The site on CB1 cannabinoid receptor-interacting protein 1 posed a problem of mixed chemistry. Its strands and adjoining loops presented leucine, isoleucine and valine side chains alongside acidic, basic and neutral polar groups. A helical binder had to shield the nonpolar surface from water without leaving the neighboring polar groups short of partners. Variants of a 65-residue minibinder with two helices were compared at this site. All structures and effects on binding were computed, and none was measured.

Target sequence: MSKDKYSLTVNIKRDDDKALVYYKQDGQRFESNCTIKMNVETTYKFLLNFRPSLKIKSGSLKNCALLVKEEEFSPEASSYSLLWISNDVVVSKNKGRDHFTLSLTVQDLGTLEIPLQLKFYDANDKSHSVWGNELHHIEYECIYKRDMFSFNIEKEVFR

Starting binder sequence: MTPAERRETEELARMYEARLEELHRMILEVKRKGLGSPGGQALYNALLKEFQQVLAKLARAMVAL

Co-folded model of the target and the binder:
């Protein structure tokens, strides 16, 4: 792997029941037009796995700070759990999508921004929010841009 | 930042993290018992408010480090 290339895998679960979230392909484009389905007033845990390792100092989702916990760190890989509560989010409009950015501050390297396309359902929804495909993980390939002090995402695949 | 200032900020961050874990457990428990119980929604809202306030303090500490 080139020294500026990083693999990132993101798993997302509802924290109260540890259930996977679901996603739906939006029909226009294959992998780049997926919408992740979530509930409002719900705790989510993101598990991020980096290869090679990155040192994450902090994170936010839609400018709301996340609780970041380092789970593992070695030269070959690092992993983090990020806790987020969808308490300042309203149910998405019909046919609407919300676009949030998961923003990570990486020690000494700058910012990694991951755009997420989301649809939010009522806190108690157990039907529409689970219609579609189980999201096992999202695979990202990231390239560090030294002159920009940030990362570009070169590949995004929903699995 | 001096070494003493760094140690103080690290201690604050640990304190905030511990409080956030405690609040997280309480939020899940209140939701598990049901928000329709007497005072459940009010307690849930209060816990969420404190969670966000403490999390903002932690975020500021982590940026300083």
């Amino acid at each position: 792997m080139s020294k500026d290339k990083y693999s990132l895998t993101v798993n997302i679960k509802r924290d109260d029941d540890k259930a996977l979230v679901y996603y739906k392909q939006d029909g226009q484009r294959f992998e780049s037009n997926c919408t992740i389905k979530m509930n409002v007033e719900t705790t989510y845990k993101f598990l991020l796995n980096f290869r090679p390792s990155l040192k994450i100092k902090s994170g936010s989702l839609k400018n709301c700070a996340l609780l970041v916990k380092e789970e593992e760190f070695s030269p070959e890989a690092s992993s983090y759990s990020l806790l987020w509560i969808s308490n300042d989010v309203v149910v998405s409009k019909n046919k609407g999508r919300d676009h949030f950015t998961l923003s990570l501050t990486v020690q000494d390297l700058g910012t990694l921004e991951i755009p997420l396309q989301l649809k939010f359902y009522d806190a108690n929804d157990k039907s529409h929010s689970v219609w579609g495909n189980e999201l096992h993980h999202i695979e990202y390939e990231c390239i560090y841009k030294r002159d920009m002090f940030s990362f570009n995402i070169e590949k995004e695949v929903f699995r | 930042m001096t070494p003493a200032e760094r140690r103080e900020t690290e201690e604050l961050a640990r304190m905030y993290e511990a409080r956030l874990e405690e609040l997280h457990r309480m939020i899940l428990e209140v939701k598990r018992k049901g928000l329709g119980s007497p005072g459940g929604q009010a307690l849930y809202n209060a816990l969420l408010k404190e969670f966000q306030q403490v999390l903002a303090k932690l975020a500021r500490a982590m940026v300083a480090l």

## Candidate 1: L58->I

L58->I was predicted to weaken binding relative to the starting design, which served as the first reference. In helix 2 of the binder, L58 only grazed target L67. The mutant could not be placed reliably on the target, so its contacts offered no explanation. Isoleucine branches next to the backbone and may have suited the helix less well.

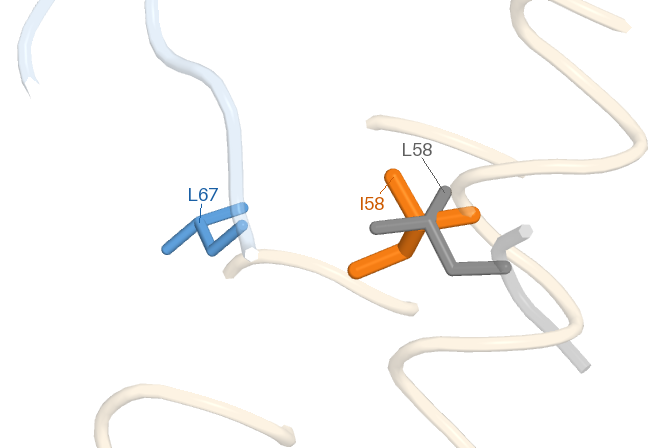
L58->I beside target L67, with the old side chain in gray, the new one in orange and the target in blue. Throughout, dashed lines are the polar contacts of just the one model drawn; only those that persist from model to model count as bonds in the text.

## Candidate 2: N45->D

N45->D was predicted to be tolerated, without benefit, and was not carried forward. Neither the amide nor the carboxylate at this helix 2 position made a persistent contact with the target, which probably explained why the added charge mattered little.

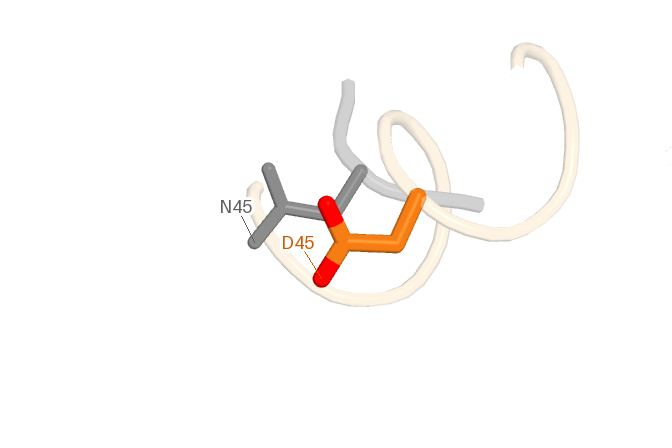
N45->D, with no target residue near enough to be drawn.

## Candidate 3: E17->D

With E17->D, the expected affinity was essentially unchanged, and the reference was kept. Binder E17, in helix 1, brushed target V68, while the shorter aspartate brushed target L67. One marginal contact had replaced another, with the same negative charge.

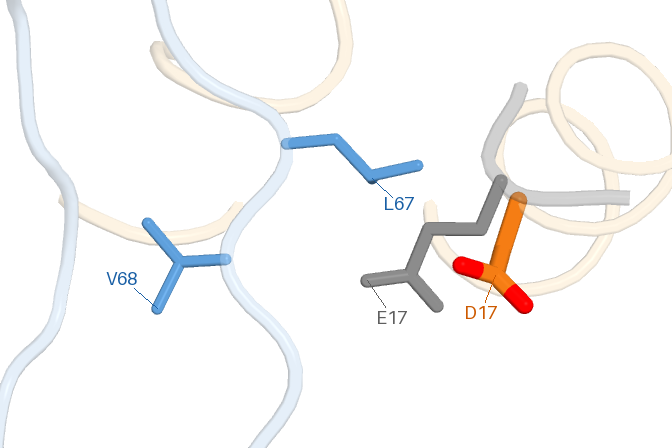
E17->D near target L67 and V68.

## Candidate 4: F51->I

F51->I was predicted to destabilize the complex. The ring of binder F51 extended from helix 2 onto target L83 and I85, two nonpolar strand residues. No dependable binding geometry emerged for the mutant, so poorer coverage of this patch by the smaller isoleucine remained an inference.

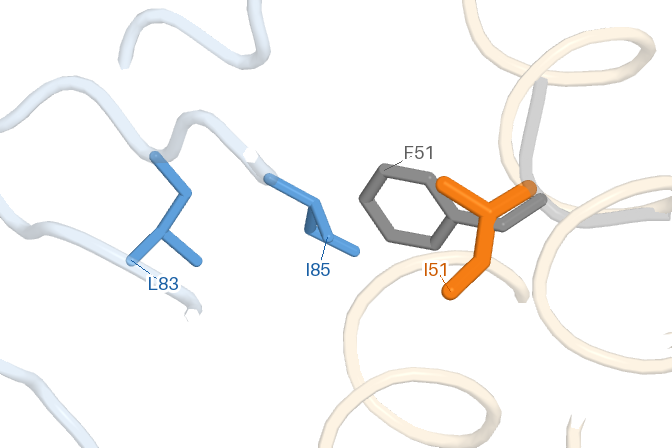
F51->I with target L83 and I85.

## Candidate 5: E17->R

E17->R was expected to enhance affinity, and this candidate became the reference. Where glutamate had only skimmed target V68, arginine formed a hydrogen bond to that residue's backbone. Arginine is long and can donate hydrogen bonds to a backbone carbonyl, which plausibly gave it an advantage over both glutamate and aspartate.

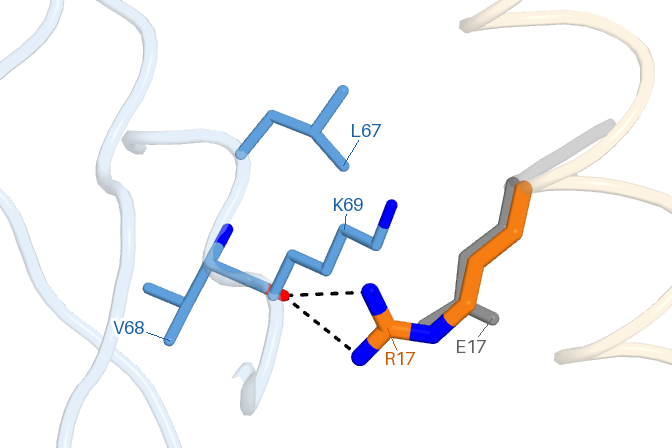
E17->R alongside target L67, V68 and K69.

## Candidate 6: L48->V

L48->V was predicted to strengthen binding greatly and joined R17 in the reference. Both side chains rested against target I85 and N87 from helix 2, and the new contacts appeared elsewhere. Binder K31 gained a salt bridge with target D16, binder Q41 hydrogen-bonded to target E41, and binder Y44 packed against the same glutamate. The shorter valine may have let the helices settle against the target while preserving the local nonpolar contact.

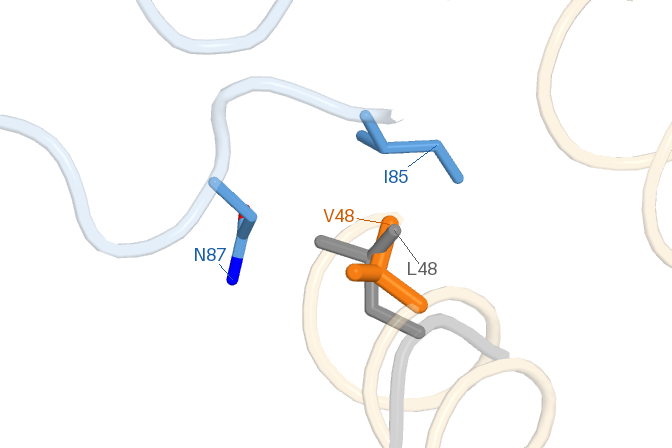
L48->V with target I85 and N87.

## Candidate 7: H24->V

A reduction in affinity was expected for H24->V. From helix 1, binder H24 both hydrogen-bonded to D15 in a target loop and lay against target L83. Valine kept the nonpolar contact but had no polar group to offer the aspartate, and the missing hydrogen bond was the likely cost.

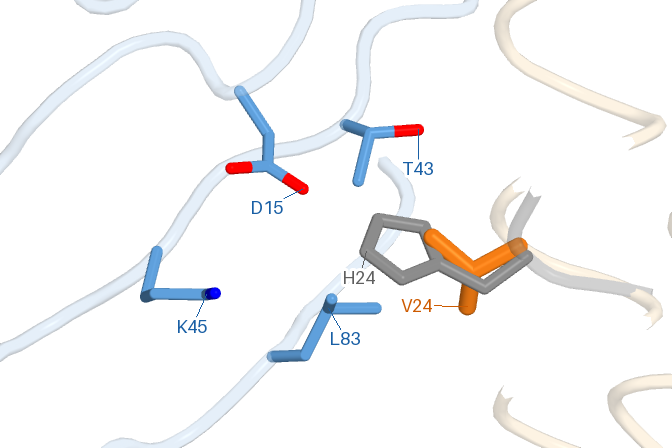
H24->V among target D15, T43, K45 and L83.

## Candidate 8: L20->F + Q41->R

Together, L20->F + Q41->R were predicted to be damaging. In helix 1, phenylalanine retained the leucine's contact with target L67 and also reached target L83. In helix 2, arginine replaced the glutamine's hydrogen bond to target E41 with a salt bridge. Binder I27 and L58 gained packing against target I85 and L67, respectively.

However, binder R17 lost its hydrogen bond to the target V68 backbone, and binder L55 lost contact with target A65. The larger side chains may have shifted the binder at a net cost, although neither mutation could be blamed individually.

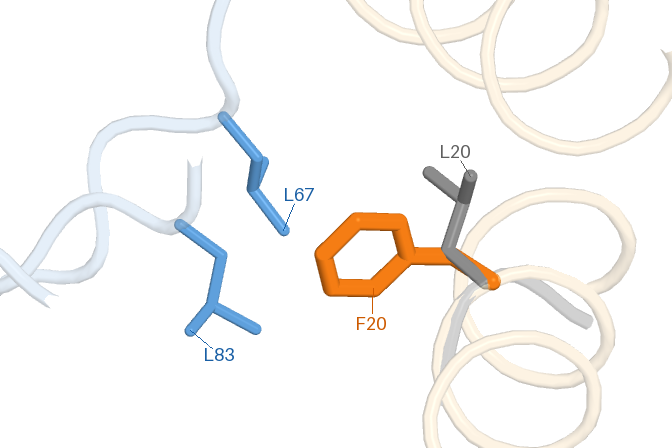
L20->F with target L67 and L83.

## Candidate 9: L58->F

L58->F was predicted to be neutral for binding and was not retained. Phenylalanine packed against target L67, which the leucine had scarcely reached, but the fuller contact brought no evident gain. Its tolerance suggested that the earlier isoleucine penalty had more to do with shape than with bulk.

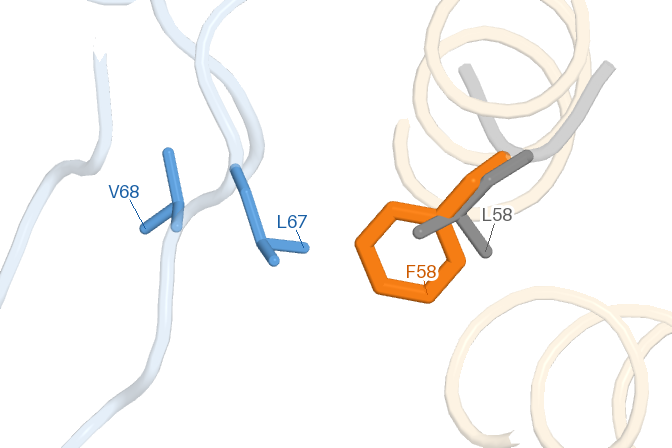
L58->F near target L67 and V68.

## Candidate 10: V48->Q + L58->M

The pair V48->Q + L58->M was predicted to destabilize the complex severely. In the reference, binder V48 sat against target I85 and N87, and binder L58 lightly touched target L67. The mutant's placement was too uncertain for contacts to be assigned. A longer, polar side chain at position 48 was a plausible cause, given that position's sensitivity, but its effect was not separated from that of methionine.

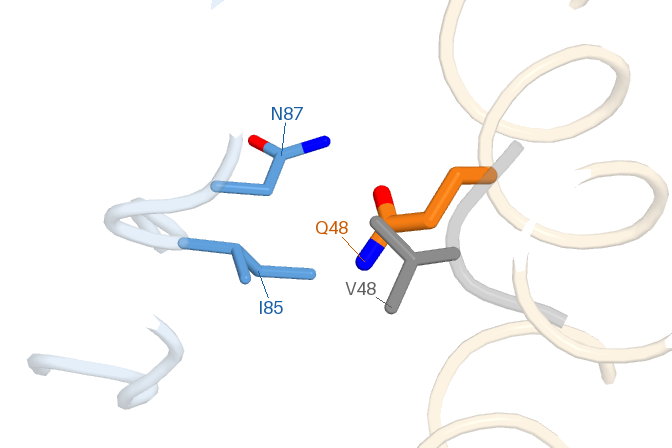
V48->Q with target I85 and N87.

## Candidate 11: F51->L

F51->L was expected to reduce affinity sharply. Leucine still met target I85 but no longer packed against target L83, and the hydrogen bond between binder Q41 and target E41 also disappeared. Together with the isoleucine result, this suggested that hydrophobicity alone was insufficient and that the breadth of the ring was needed to span both strand residues.

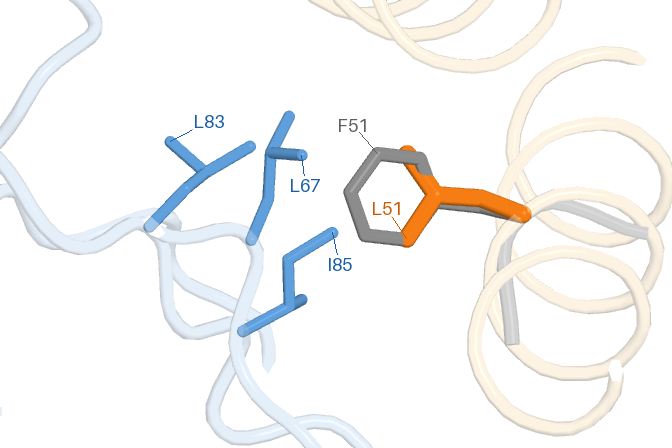
F51->L beside target L67, L83 and I85.

## Candidate 12: Q52->D

Q52->D was predicted to be highly damaging. Binder Q52, in helix 2, made only glancing contact with target loop residues N87 and D88. Aspartate gained a hydrogen bond to the asparagine but brought its negative charge close to that of target D88. Binder V48 also lost its packing against target I85, while binder H24 gained contact with target T43. Charge repulsion and the disturbed nonpolar contact probably outweighed both gains.

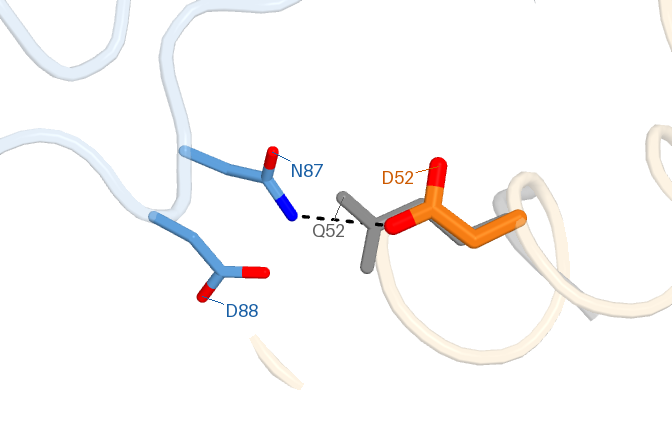
Q52->D with target N87 and D88.

## Candidate 13: F51->Y

Weaker binding was predicted for F51->Y. Tyrosine lay against target L83 and I85 just as phenylalanine had, so the contacts did not account for the difference. One possibility was that its hydroxyl lost access to water near this nonpolar patch without finding a replacement partner.

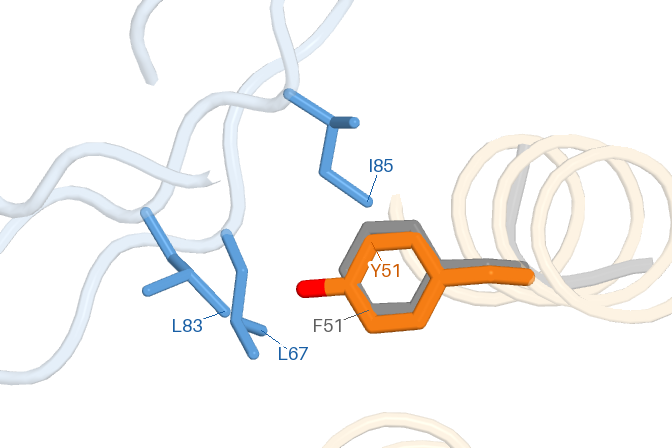
F51->Y with target L67, L83 and I85.

## Candidate 14: H24->T

H24->T was predicted to weaken binding substantially. The histidine's hydrogen bond to target D15 and its packing against target L83 both dwindled to faint contacts. Threonine can form hydrogen bonds, but it appeared too short to serve the aspartate here. Valine had preserved one of the histidine's roles and threonine preserved neither, consistent with the larger penalty.

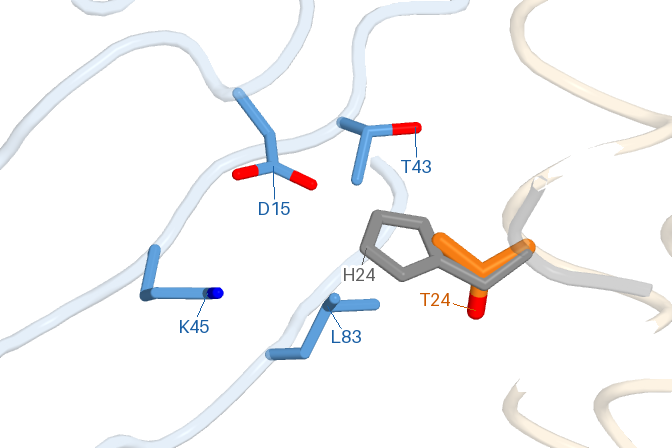
H24->T among target D15, T43, K45 and L83.

## Candidate 15: E11->R + L55->V

The combination E11->R + L55->V was predicted to be advantageous, and both mutations entered the reference. Position 11, in helix 1, had no lasting target contact as either residue. In helix 2, valine packed against target A65, L66 and L67, as leucine had. Elsewhere, binder Y44 gained packing against target N87, and binder K31 lost its salt bridge with target D16.

The smaller valine may have adjusted the seating of helix 2, or the charge reversal may have acted at a distance. The contacts did not settle the matter, and neither mutation was examined alone.

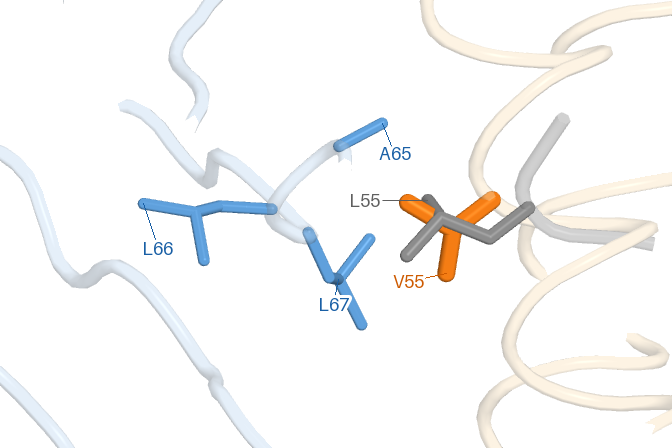
L55->V alongside target A65, L66 and L67.

## Candidate 16: K31->L + V48->Y

A large loss of affinity was expected for K31->L + V48->Y. Binder K31, in helix 1, had hydrogen-bonded to target T42 and the backbone of target E41, whereas leucine merely brushed target E41 and T43. Tyrosine kept the valine's contacts with target I85 and N87. However, binder Q41 and Y44 both lost their hydrogen bonds to target E41, and Y44 lost its packing there as well. Removing the lysine's amine, wedging the helix outward with a large ring, or both could have undone this polar network.

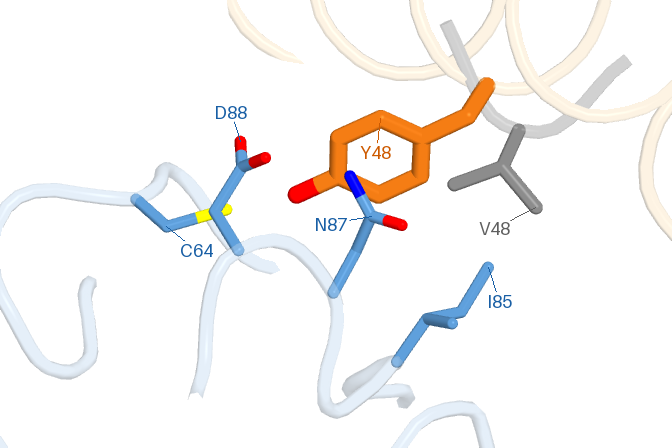
V48->Y with target C64, I85, N87 and D88.

## Candidate 17: Y44->N

Y44->N was predicted to destabilize the complex. From helix 2, binder Y44 had packed against target E41 and N87, hydrogen-bonding to the backbone of the former and also to the latter. Asparagine kept only a slight touch on target N87 and was presumably too small to bridge the two. The salt bridge between binder K31 and target D16 returned but evidently did not compensate.

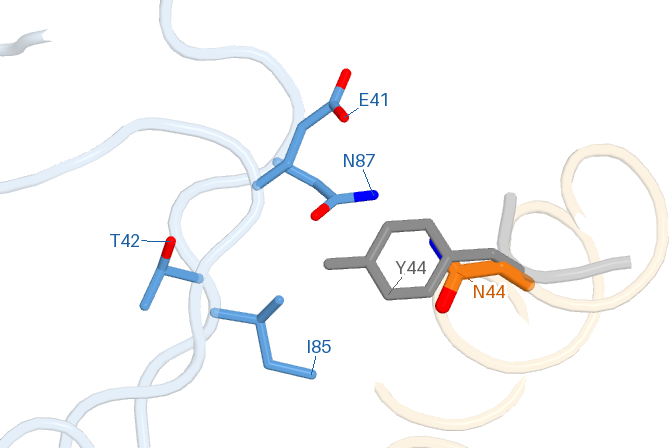
Y44->N among target E41, T42, I85 and N87.

## Candidate 18: L65->A

L65->A was expected to reduce affinity. Binder L65, in the loop at the end of the chain, had only grazed target K57, and alanine made no consistent target contact. Binder K31 again recovered its salt bridge with target D16. These changes did not readily explain the outcome.

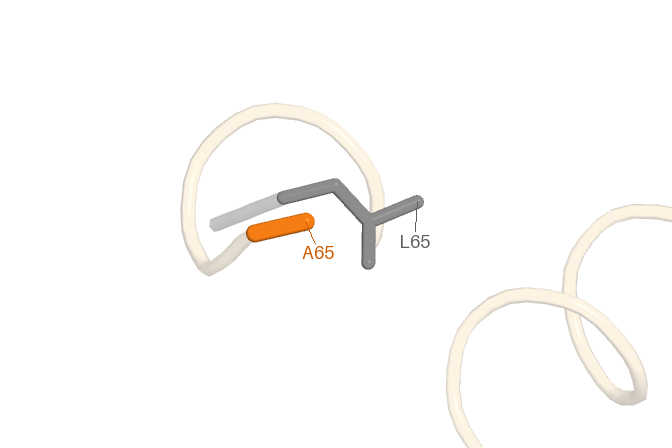
L65->A in the binder, with no target residue near enough to be drawn.

## Candidate 19: L35->N + F51->Y

L35->N + F51->Y was predicted to weaken binding. In the loop between the binder's helices, both leucine and asparagine made marginal contact with target E41. Binder F51 now packed against target L67 as well as L83 and I85, and tyrosine kept only the latter two. The hydrogen bond from binder K31 to target T42 was also lost. The result agreed with the earlier penalty for tyrosine alone, although a contribution from position 35 could not be excluded.

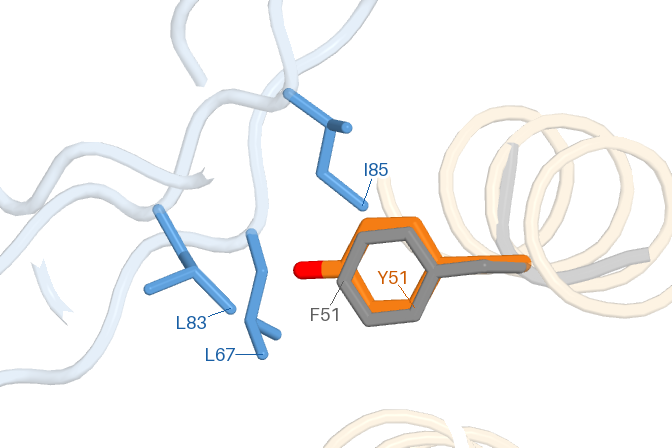
F51->Y beside target L67, L83 and I85.

## Final design and site preferences

Candidate 15 ranked best overall, carrying E11->R + E17->R + L48->V + L55->V relative to the start. It was predicted to bind much more strongly than the starting design, and its interface was modelled with confidence.

Final binder sequence: MTPAERRETERLARMYRARLEELHRMILEVKRKGLGSPGGQALYNALVKEFQQVVAKLARAMVAL

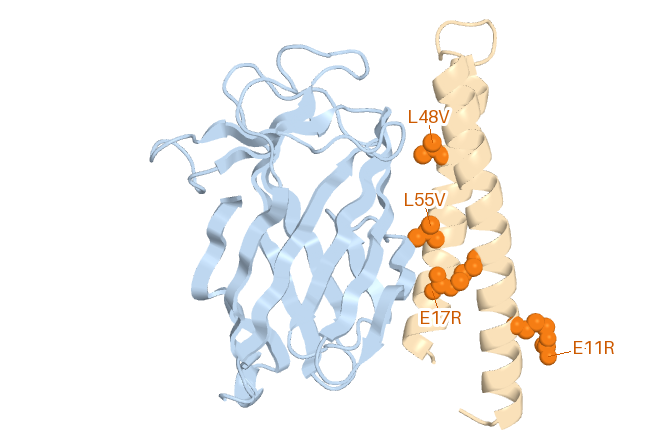
The whole final complex, with the target in pale blue, the binder in pale orange and side chains that differ from the start as orange spheres.

The predictions favored a closely fitted nonpolar center. Binder F51 covered target L67, L83 and I85, and phenylalanine was preferred there to isoleucine, leucine and tyrosine. At binder position 48, compact valine was strongly preferred to leucine against target I85 and N87. Binder L20 and V55 extended the packing around target L67, although V55 was favored only in combination with R11.

Around this center, the predictions favored polar side chains with enough reach to meet their partners. Binder R17 bonded to the target V68 backbone, binder H24 linked target D15 and L83, and binder Y44 bridged target E41 and N87. Binder K31 and Q41 added hydrogen bonds around target E41, though neither was varied alone. Binder L28, Q52 and the backbone of V63 completed the interface at target D16, C64 and K57, respectively.

The predictions argued against shortening binder residues 24, 44 or 65, against isoleucine at 58, and against a negative charge at 52, close to target D88. Larger or polar residues at 48 also appeared unfavorable, though glutamine and tyrosine were seen only in paired mutations. An extra contact or salt bridge did not by itself raise predicted affinity, particularly when existing packing or hydrogen bonds were given up.